Q: The target is an AraC-type arabinose-binding/dimerisation domain-containing protein: MQREPEWERGQNARTLVKYDDLRVVLTVLKAHARIPDHQTEGRIAIQTIRGHITVRASGRTFSLPTGGLLALDRGVRHDVEAVDDSAFLLTIAWPDKAV

The starting nanobody, numbered sequentially along its chain, is: EVQLVESGGGLVQPGRSLTLSCAASGFTVSSFPMGWYRQAPGKQRELVAAILGSDTYYADSVKGRFTISRDNAKNSIYLQMNSLRPEDTALYYCARDDPPLMTEDPAYWGQGTQVTVSS

In silico complex, binder last:
Amino acid sequence: MQREPEWERGQNARTLVKYDDLRVVLTVLKAHARIPDHQTEGRIAIQTIRGHITVRASGRTFSLPTGGLLALDRGVRHDVEAVDDSAFLLTIAWPDKAV
Amino acid sequence: EVQLVESGGGLVQPGRSLTLSCAASGFTVSSFPMGWYRQAPGKQRELVAAILGSDTYYADSVKGRFTISRDNAKNSIYLQMNSLRPEDTALYYCARDDPPLMTEDPAYWGQGTQVTVSS
Repeated sequence: MQREPEWERGQNARTLVKYDDLRVVLTVLKAHARIPDHQTEGRIAIQTIRGHITVRASGRTFSLPTGGLLALDRGVRHDVEAVDDSAFLLTIAWPDKAV
Repeated sequence: EVQLVESGGGLVQPGRSLTLSCAASGFTVSSFPMGWYRQAPGKQRELVAAILGSDTYYADSVKGRFTISRDNAKNSIYLQMNSLRPEDTALYYCARDDPPLMTEDPAYWGQGTQVTVSS
């Protein structure tokens, strides 16, 4: 019943920085593409660098046009939807992994 | 501690089927992106299939033949591989990534299970 075009996920998300306690990933979405509800064990910052995404978390909807920045604490479930062809940086930090 | 344990690999003839299983511990499989990668001799590791929520992804080379699934009660994912071909011969890895979309370098890997398709 439900169906949507699939992106090749490995081509849509590229690691730019990877340390034990910090990761930065560039993610590209075509207009109307969604990343379904999920969580991350680290703290995250999502910054739109091109286009416009929306993020739903904790019952709220956050609009992130280009330059918009949202931070979520670890374990906060969320999804992402692209309003336009979009790119965003996802920064993930795990303070407890730093030794 | 995140652990991923694959099973179900083996030697099969072309055209046959195998089911791979991946038992996860230390996290809930339904909350994170999960996937299967494979690495054939002399080749780079490639993403074969991924699942997040109800959404799935398949590499073009396996579409229509392979199916990824998840059993939340067993905290496991599976790869049903039908119509196997010699070019499917590879070490198959279960993986979980930290970003919601699987990358080329996922954060957690299993040990791998060998699938060999040969006459």

A: All structures and binding outcomes here are computed, so they are plausible estimates rather than measurements.

Q: In CDR3, binder L101 rests against target N12, A13 and I35. Would the L101I mutant be expected to bind less well than the starting sequence?

A: No, it is predicted to bind better, and L101I enters the parent sequence. Isoleucine keeps target A13 and I35 and trades N12 for Q11. Its branching nearer the backbone may suit this patch.

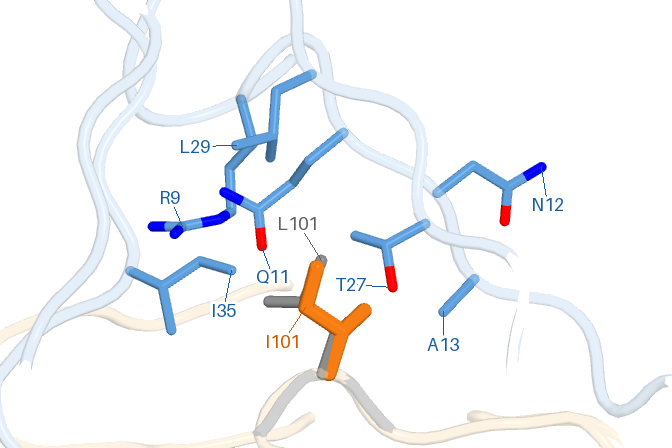
L101I is shown near target Q11, N12, A13 and I35, with the old side chain gray, the new one orange and target residues blue. Throughout, dashed lines are the polar contacts of just the one model drawn; the text goes by what most predictions agree on, which may be fewer bonds.

Q: Binder D55, in CDR2, touches target P36. Is the target predicted to be bound less tightly after D55W?

A: Yes, much less tightly. No reliable bound arrangement emerges, perhaps because the bulky indole lacks room.

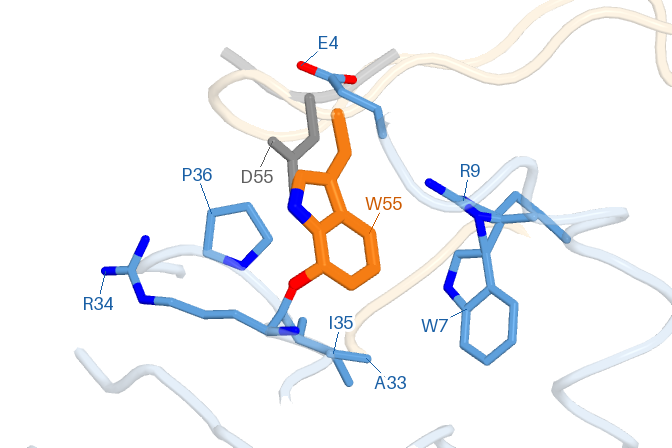
D55W is shown with target R34, I35 and P36.

Q: Binder D98, in CDR3, lies against target W94. In which direction does predicted binding move with D98W?

A: Sharply downward. The nanobody cannot be placed with confidence, which suggests that a large ring fits poorly here.

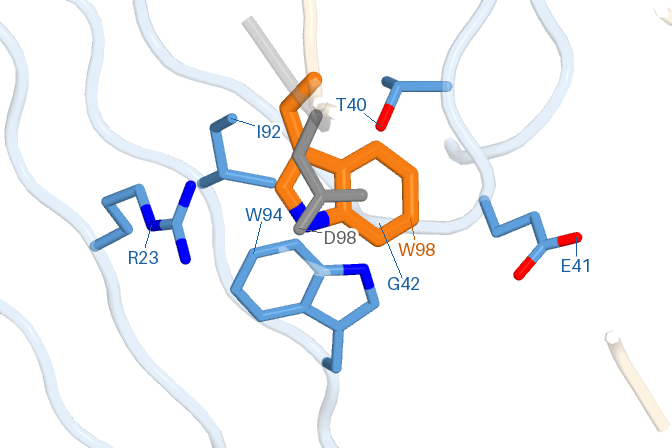
D98W is shown with target R23, E41 and W94.

Q: Binder I101 contacts target Q11, A13 and I35. Does I101W hurt predicted binding?

A: Yes, badly. The complex has no dependable geometry, and tryptophan may be too large for this patch.

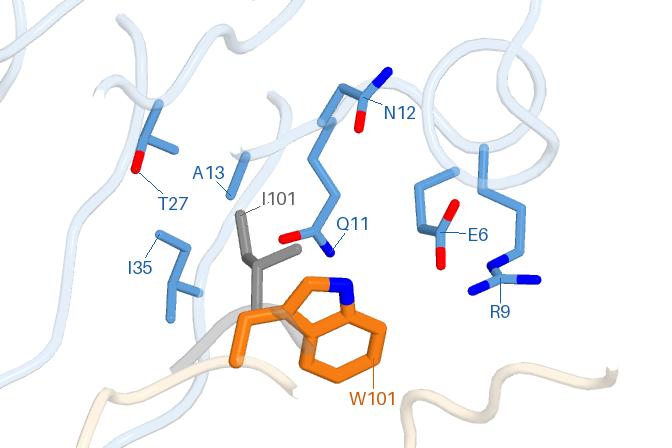
I101W is shown with target Q11, A13 and I35.

Q: Binder D98 touches target W94, while binder P99 meets target R23 and V25. Would the mutant with D98L and P99I be expected to bind less well than the parent sequence?

A: Yes, far weaker binding is predicted, with no convincing placement. Losing aspartate's polarity or proline's rigidity could unsettle CDR3, but the effects cannot be separated.

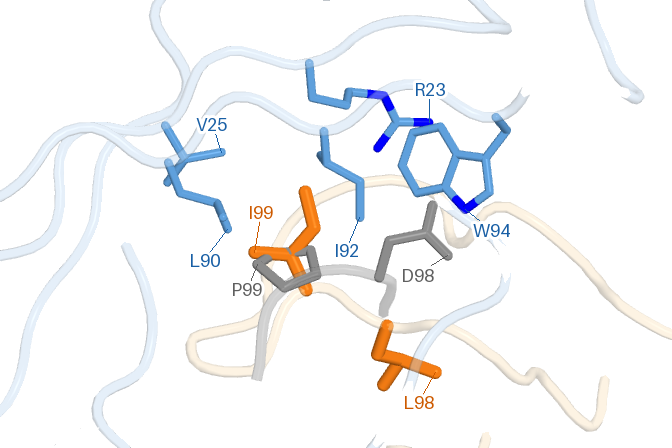
D98L and P99I are shown with target R23, V25 and W94.

Q: In CDR3, binder T103 touches target A13 and hydrogen-bonds to R23. Is the target expected to be held less tightly after T103I?

A: Yes, far less tightly, and the bound arrangement becomes uncertain. Isoleucine lacks a hydroxyl, so this spot may prefer a small polar residue.

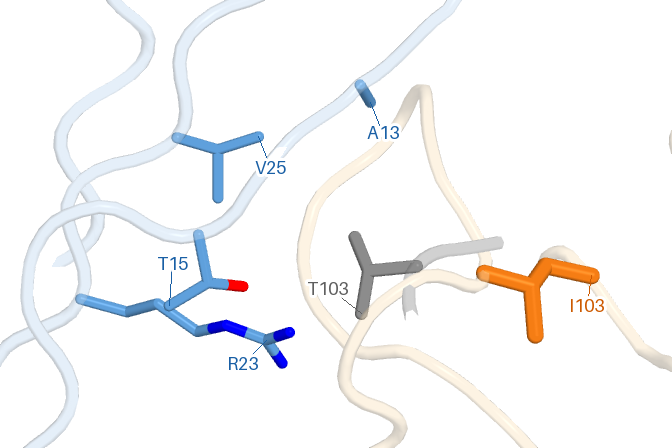
T103I, laid onto the earlier design's pose, is shown with target A13 and R23.

Q: Binder Y58, in CDR2, has no consistent target contact, and binder P106, in CDR3, only grazes target K18. Which way does predicted binding go with Y58F plus P106N?

A: Steeply downward, with no trustworthy complex. Such sparse contacts do not explain the loss, though a change in loop shape might.

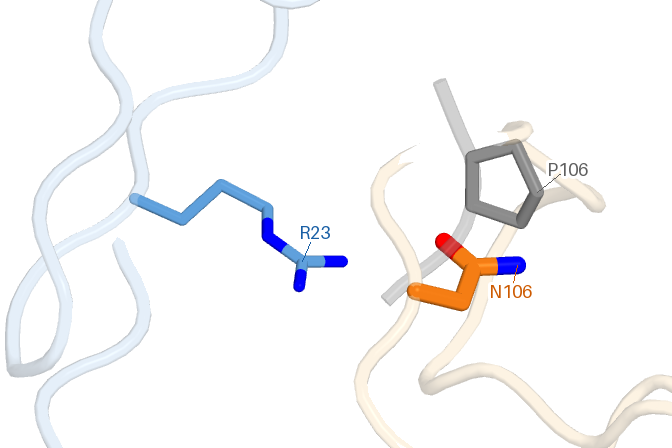
P106N is shown with target R23.

Q: Binder I101 still sits against target Q11, A13 and I35. Does I101F hurt modelled binding?

A: Yes, severely. Phenylalanine retains only target Q11, although binder P100 picks up target L90. A flat ring may fit worse than a branched aliphatic chain.

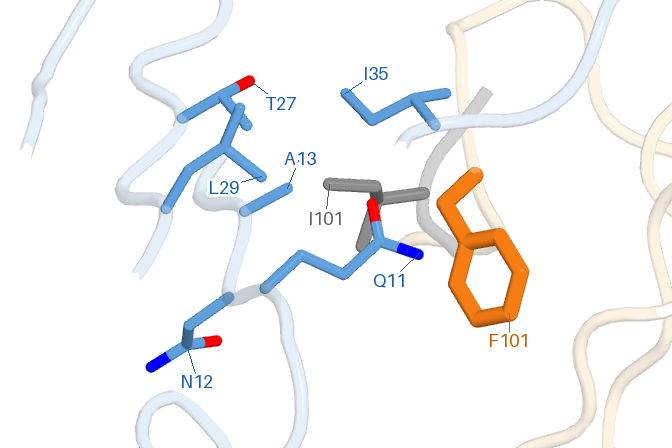
I101F is shown with target Q11, A13 and I35.

Q: Binder Y57, in CDR2, just brushes target W7 and R9. Would the Y57R mutant be expected to bind less well than the parent sequence?

A: No, better binding is predicted, and Y57R is carried forward with L101I. Arginine lies against target W7 and Q11 and hydrogen-bonds to Q11. Its reach and hydrogen-bond donors probably help.

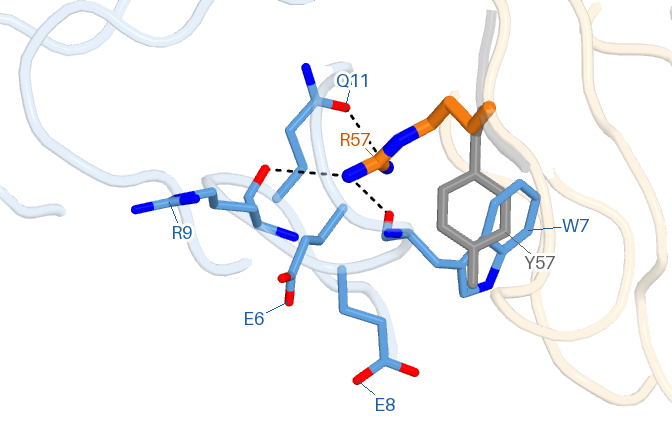
Y57R is shown with target W7, R9 and Q11.

Q: In this new parent sequence, binder I101 again touches target Q11, A13 and I35. Is the target predicted to be bound less tightly after I101F here?

A: Yes, much less tightly. The ring now keeps those partners and adds target T27, so lost contacts cannot explain both phenylalanine results. Side-chain shape may matter more.

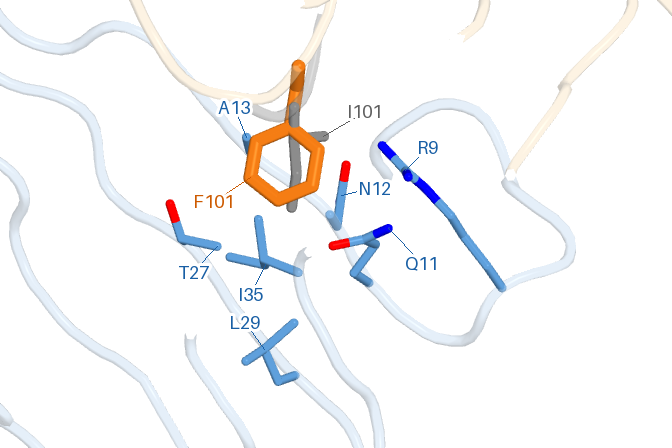
I101F is shown with target Q11, A13, T27 and I35.

Q: Binder F32, in CDR1, contacts target Q39 and E41, while binder A107, in CDR3, scarcely reaches target K18 and R23. What is the direction of any predicted change in binding for F32Y with A107L?

A: Upward, and both join the parent sequence. Y32 keeps the old partners, adds target T40 and hydrogen-bonds to Q39, while L107 settles against target W94. Binder D98 gains contact with target T40 and hydrogen bonds to W94 and the E41 backbone. In exchange, binder I101 leaves target I35, and binder T103 and the D105 backbone lose their hydrogen bonds to target R23. The added hydroxyl and the larger hydrophobic side chain could each help, but neither can be credited alone.

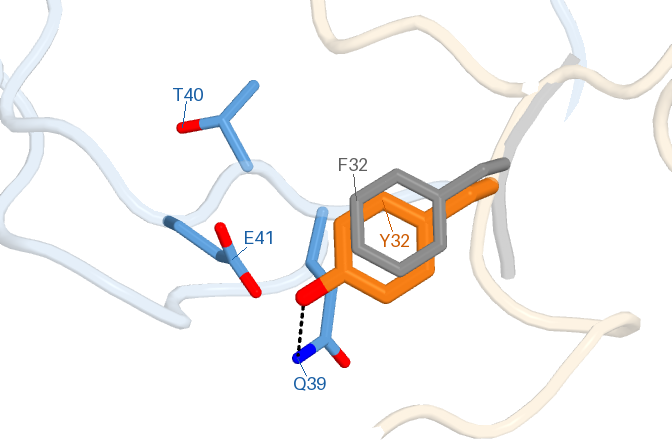
F32Y is shown with target Q39, T40 and E41.

Q: Binder Y32 now spans target Q39, T40 and E41, hydrogen-bonding to Q39. Does Y32R hurt predicted binding?

A: No, it is essentially unchanged, and the parent sequence keeps tyrosine. Arginine touches target Q39 and forms a salt bridge with E41. Binder S31 moves a hydrogen bond from target R77 to Q39, binder D98 moves one from the target E41 backbone to T40, and binder Y108 loses its bond to target E41. Gains and losses seem to cancel.

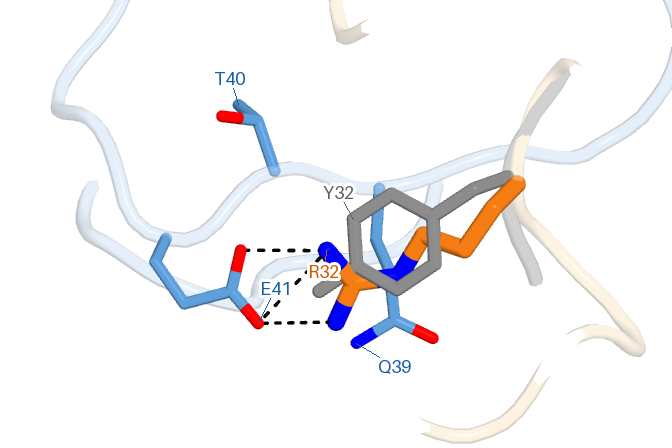
Y32R is shown with target Q39, T40 and E41.

Q: Binder I101 now meets target Q11, N12 and A13. Would the I101N mutant be expected to bind less well?

A: Yes, far weaker binding is predicted. Asparagine keeps only target A13, and the nanobody shifts. Binder Y32 gains a hydrogen bond to target E41, binder R57 gains one to the target P5 backbone, and binder A50 reaches target W7, but binder D98 and Y108 lose their bonds to target E41. Position 101 appears to need aliphatic bulk.

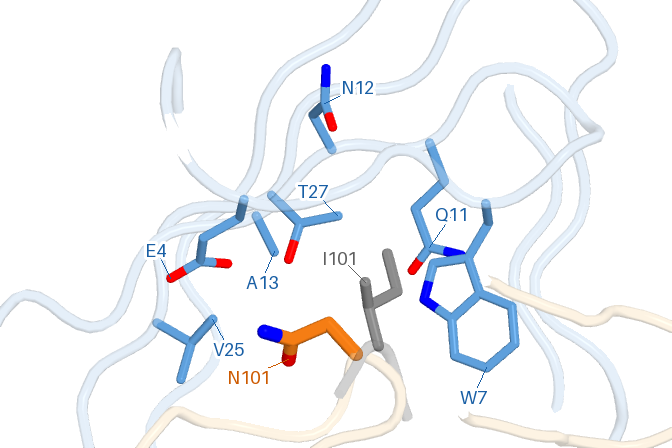
I101N is shown with target Q11, N12 and A13.

Q: In CDR3, binder R96 forms a salt bridge with target E41. Binder D98 touches target T40 and W94 and hydrogen-bonds to W94 and the E41 backbone, despite that glutamate's like charge. Is the target expected to be bound less tightly after R96Y with D98P?

A: Yes, far less tightly. The nanobody moves, Y96 hardly reaches target E41, and P98 keeps only its packing against target W94. Binder I101 regains target I35, but binder Y108 loses its bond to target E41. Dismantling this polar network is the likely cause, though each mutation's share is unknown.

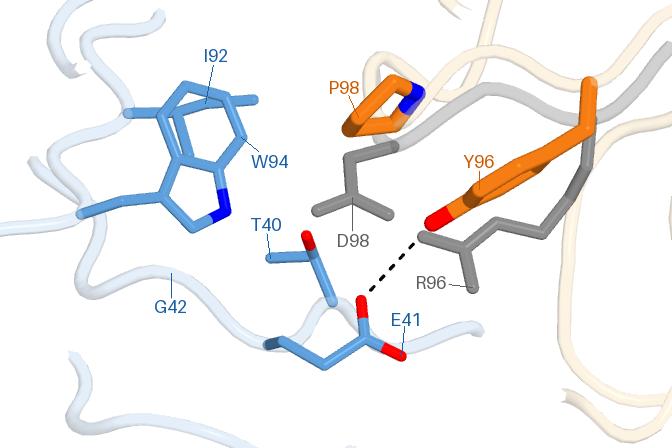
R96Y and D98P are shown with target T40, E41 and W94.

Q: Binder L52, in CDR2, rests on target P36 and H38, and binder Y108, in CDR3, hydrogen-bonds to target E41 and K97. Which way does computed binding move with L52M plus Y108R?

A: Strongly downward, leaving no reliable placement. Flexible methionine might pack less neatly, or arginine might be repelled by target K97.

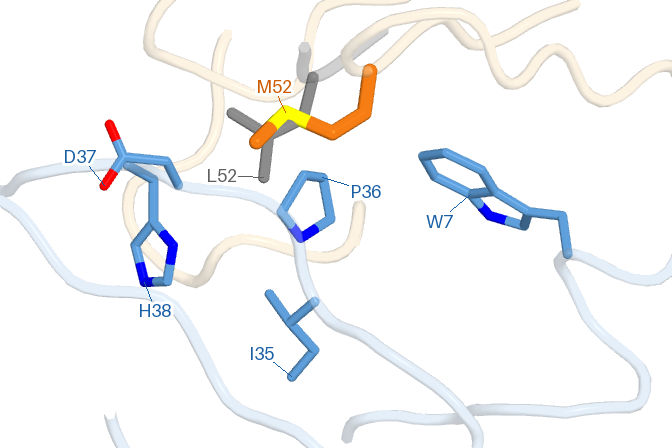
L52M is shown with target P36 and H38.

Q: Binder Y32 still covers target Q39, T40 and E41, with its hydrogen bond to Q39. Does Y32T hurt predicted binding?

A: Yes, greatly. Threonine only skims target Q39. Binder D98 gains a hydrogen bond to target T40, but it and binder Y108 lose theirs to target E41. Threonine is probably too short for a gap that phenylalanine, tyrosine and arginine all span.

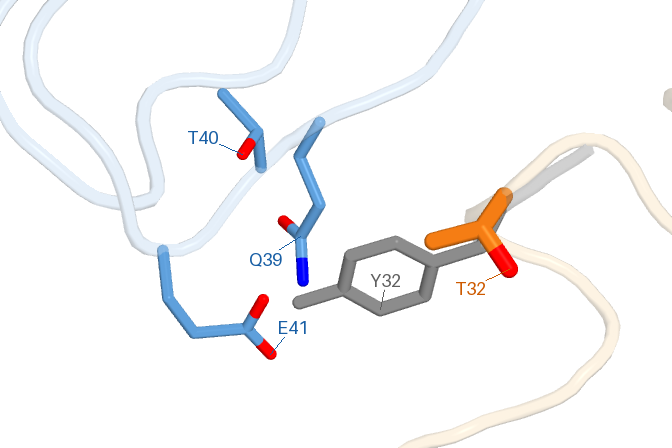
Y32T is shown with target Q39, T40 and E41.

Q: Which design comes out best overall?

A: The one carrying F32Y, Y57R, L101I and A107L. It is predicted to bind far better than the start, with moderate confidence in its interface. Its sequence is: EVQLVESGGGLVQPGRSLTLSCAASGFTVSSYPMGWYRQAPGKQRELVAAILGSDTRYADSVKGRFTISRDNAKNSIYLQMNSLRPEDTALYYCARDDPPIMTEDPLYWGQGTQVTVSS

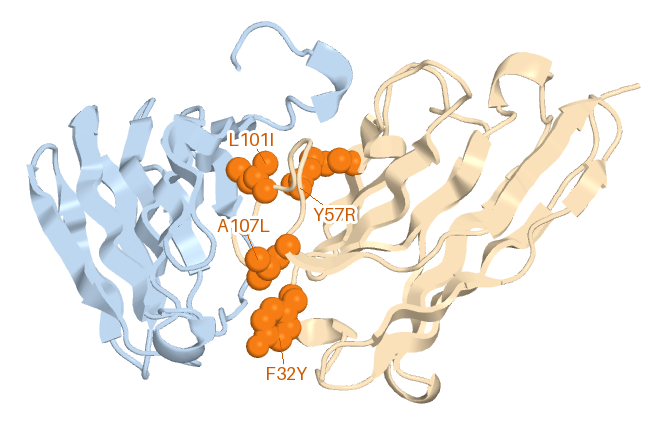
The whole final complex is shown with the target pale blue, the binder pale orange and the side chains that differ from the start as orange spheres.

Q: What does this target want from a binder?

A: Around target Q39 to E41, the predictions favor a polar network from binder S31, R96, D98 and Y108, with a long side chain such as tyrosine or arginine at 32. Binder D97 and D105 supply negative charges for target R23 and K18, respectively.

For packing, the predictions favor isoleucine at 101 against target Q11 to A13. The best design also has binder L52 and P100 near target H38, binder P99 on target V25 and I92, and binder L107, introduced only alongside Y32, on target W94. Arginine is favored over tyrosine at binder position 57, although its new contacts do not persist in the final model.

On the binder, the predictions argue against aromatics or asparagine at 101, tryptophan at 55 or 98, isoleucine at 103 and threonine at 32. They also disfavor the pairs D98L with P99I, Y58F with P106N, R96Y with D98P, and L52M with Y108R.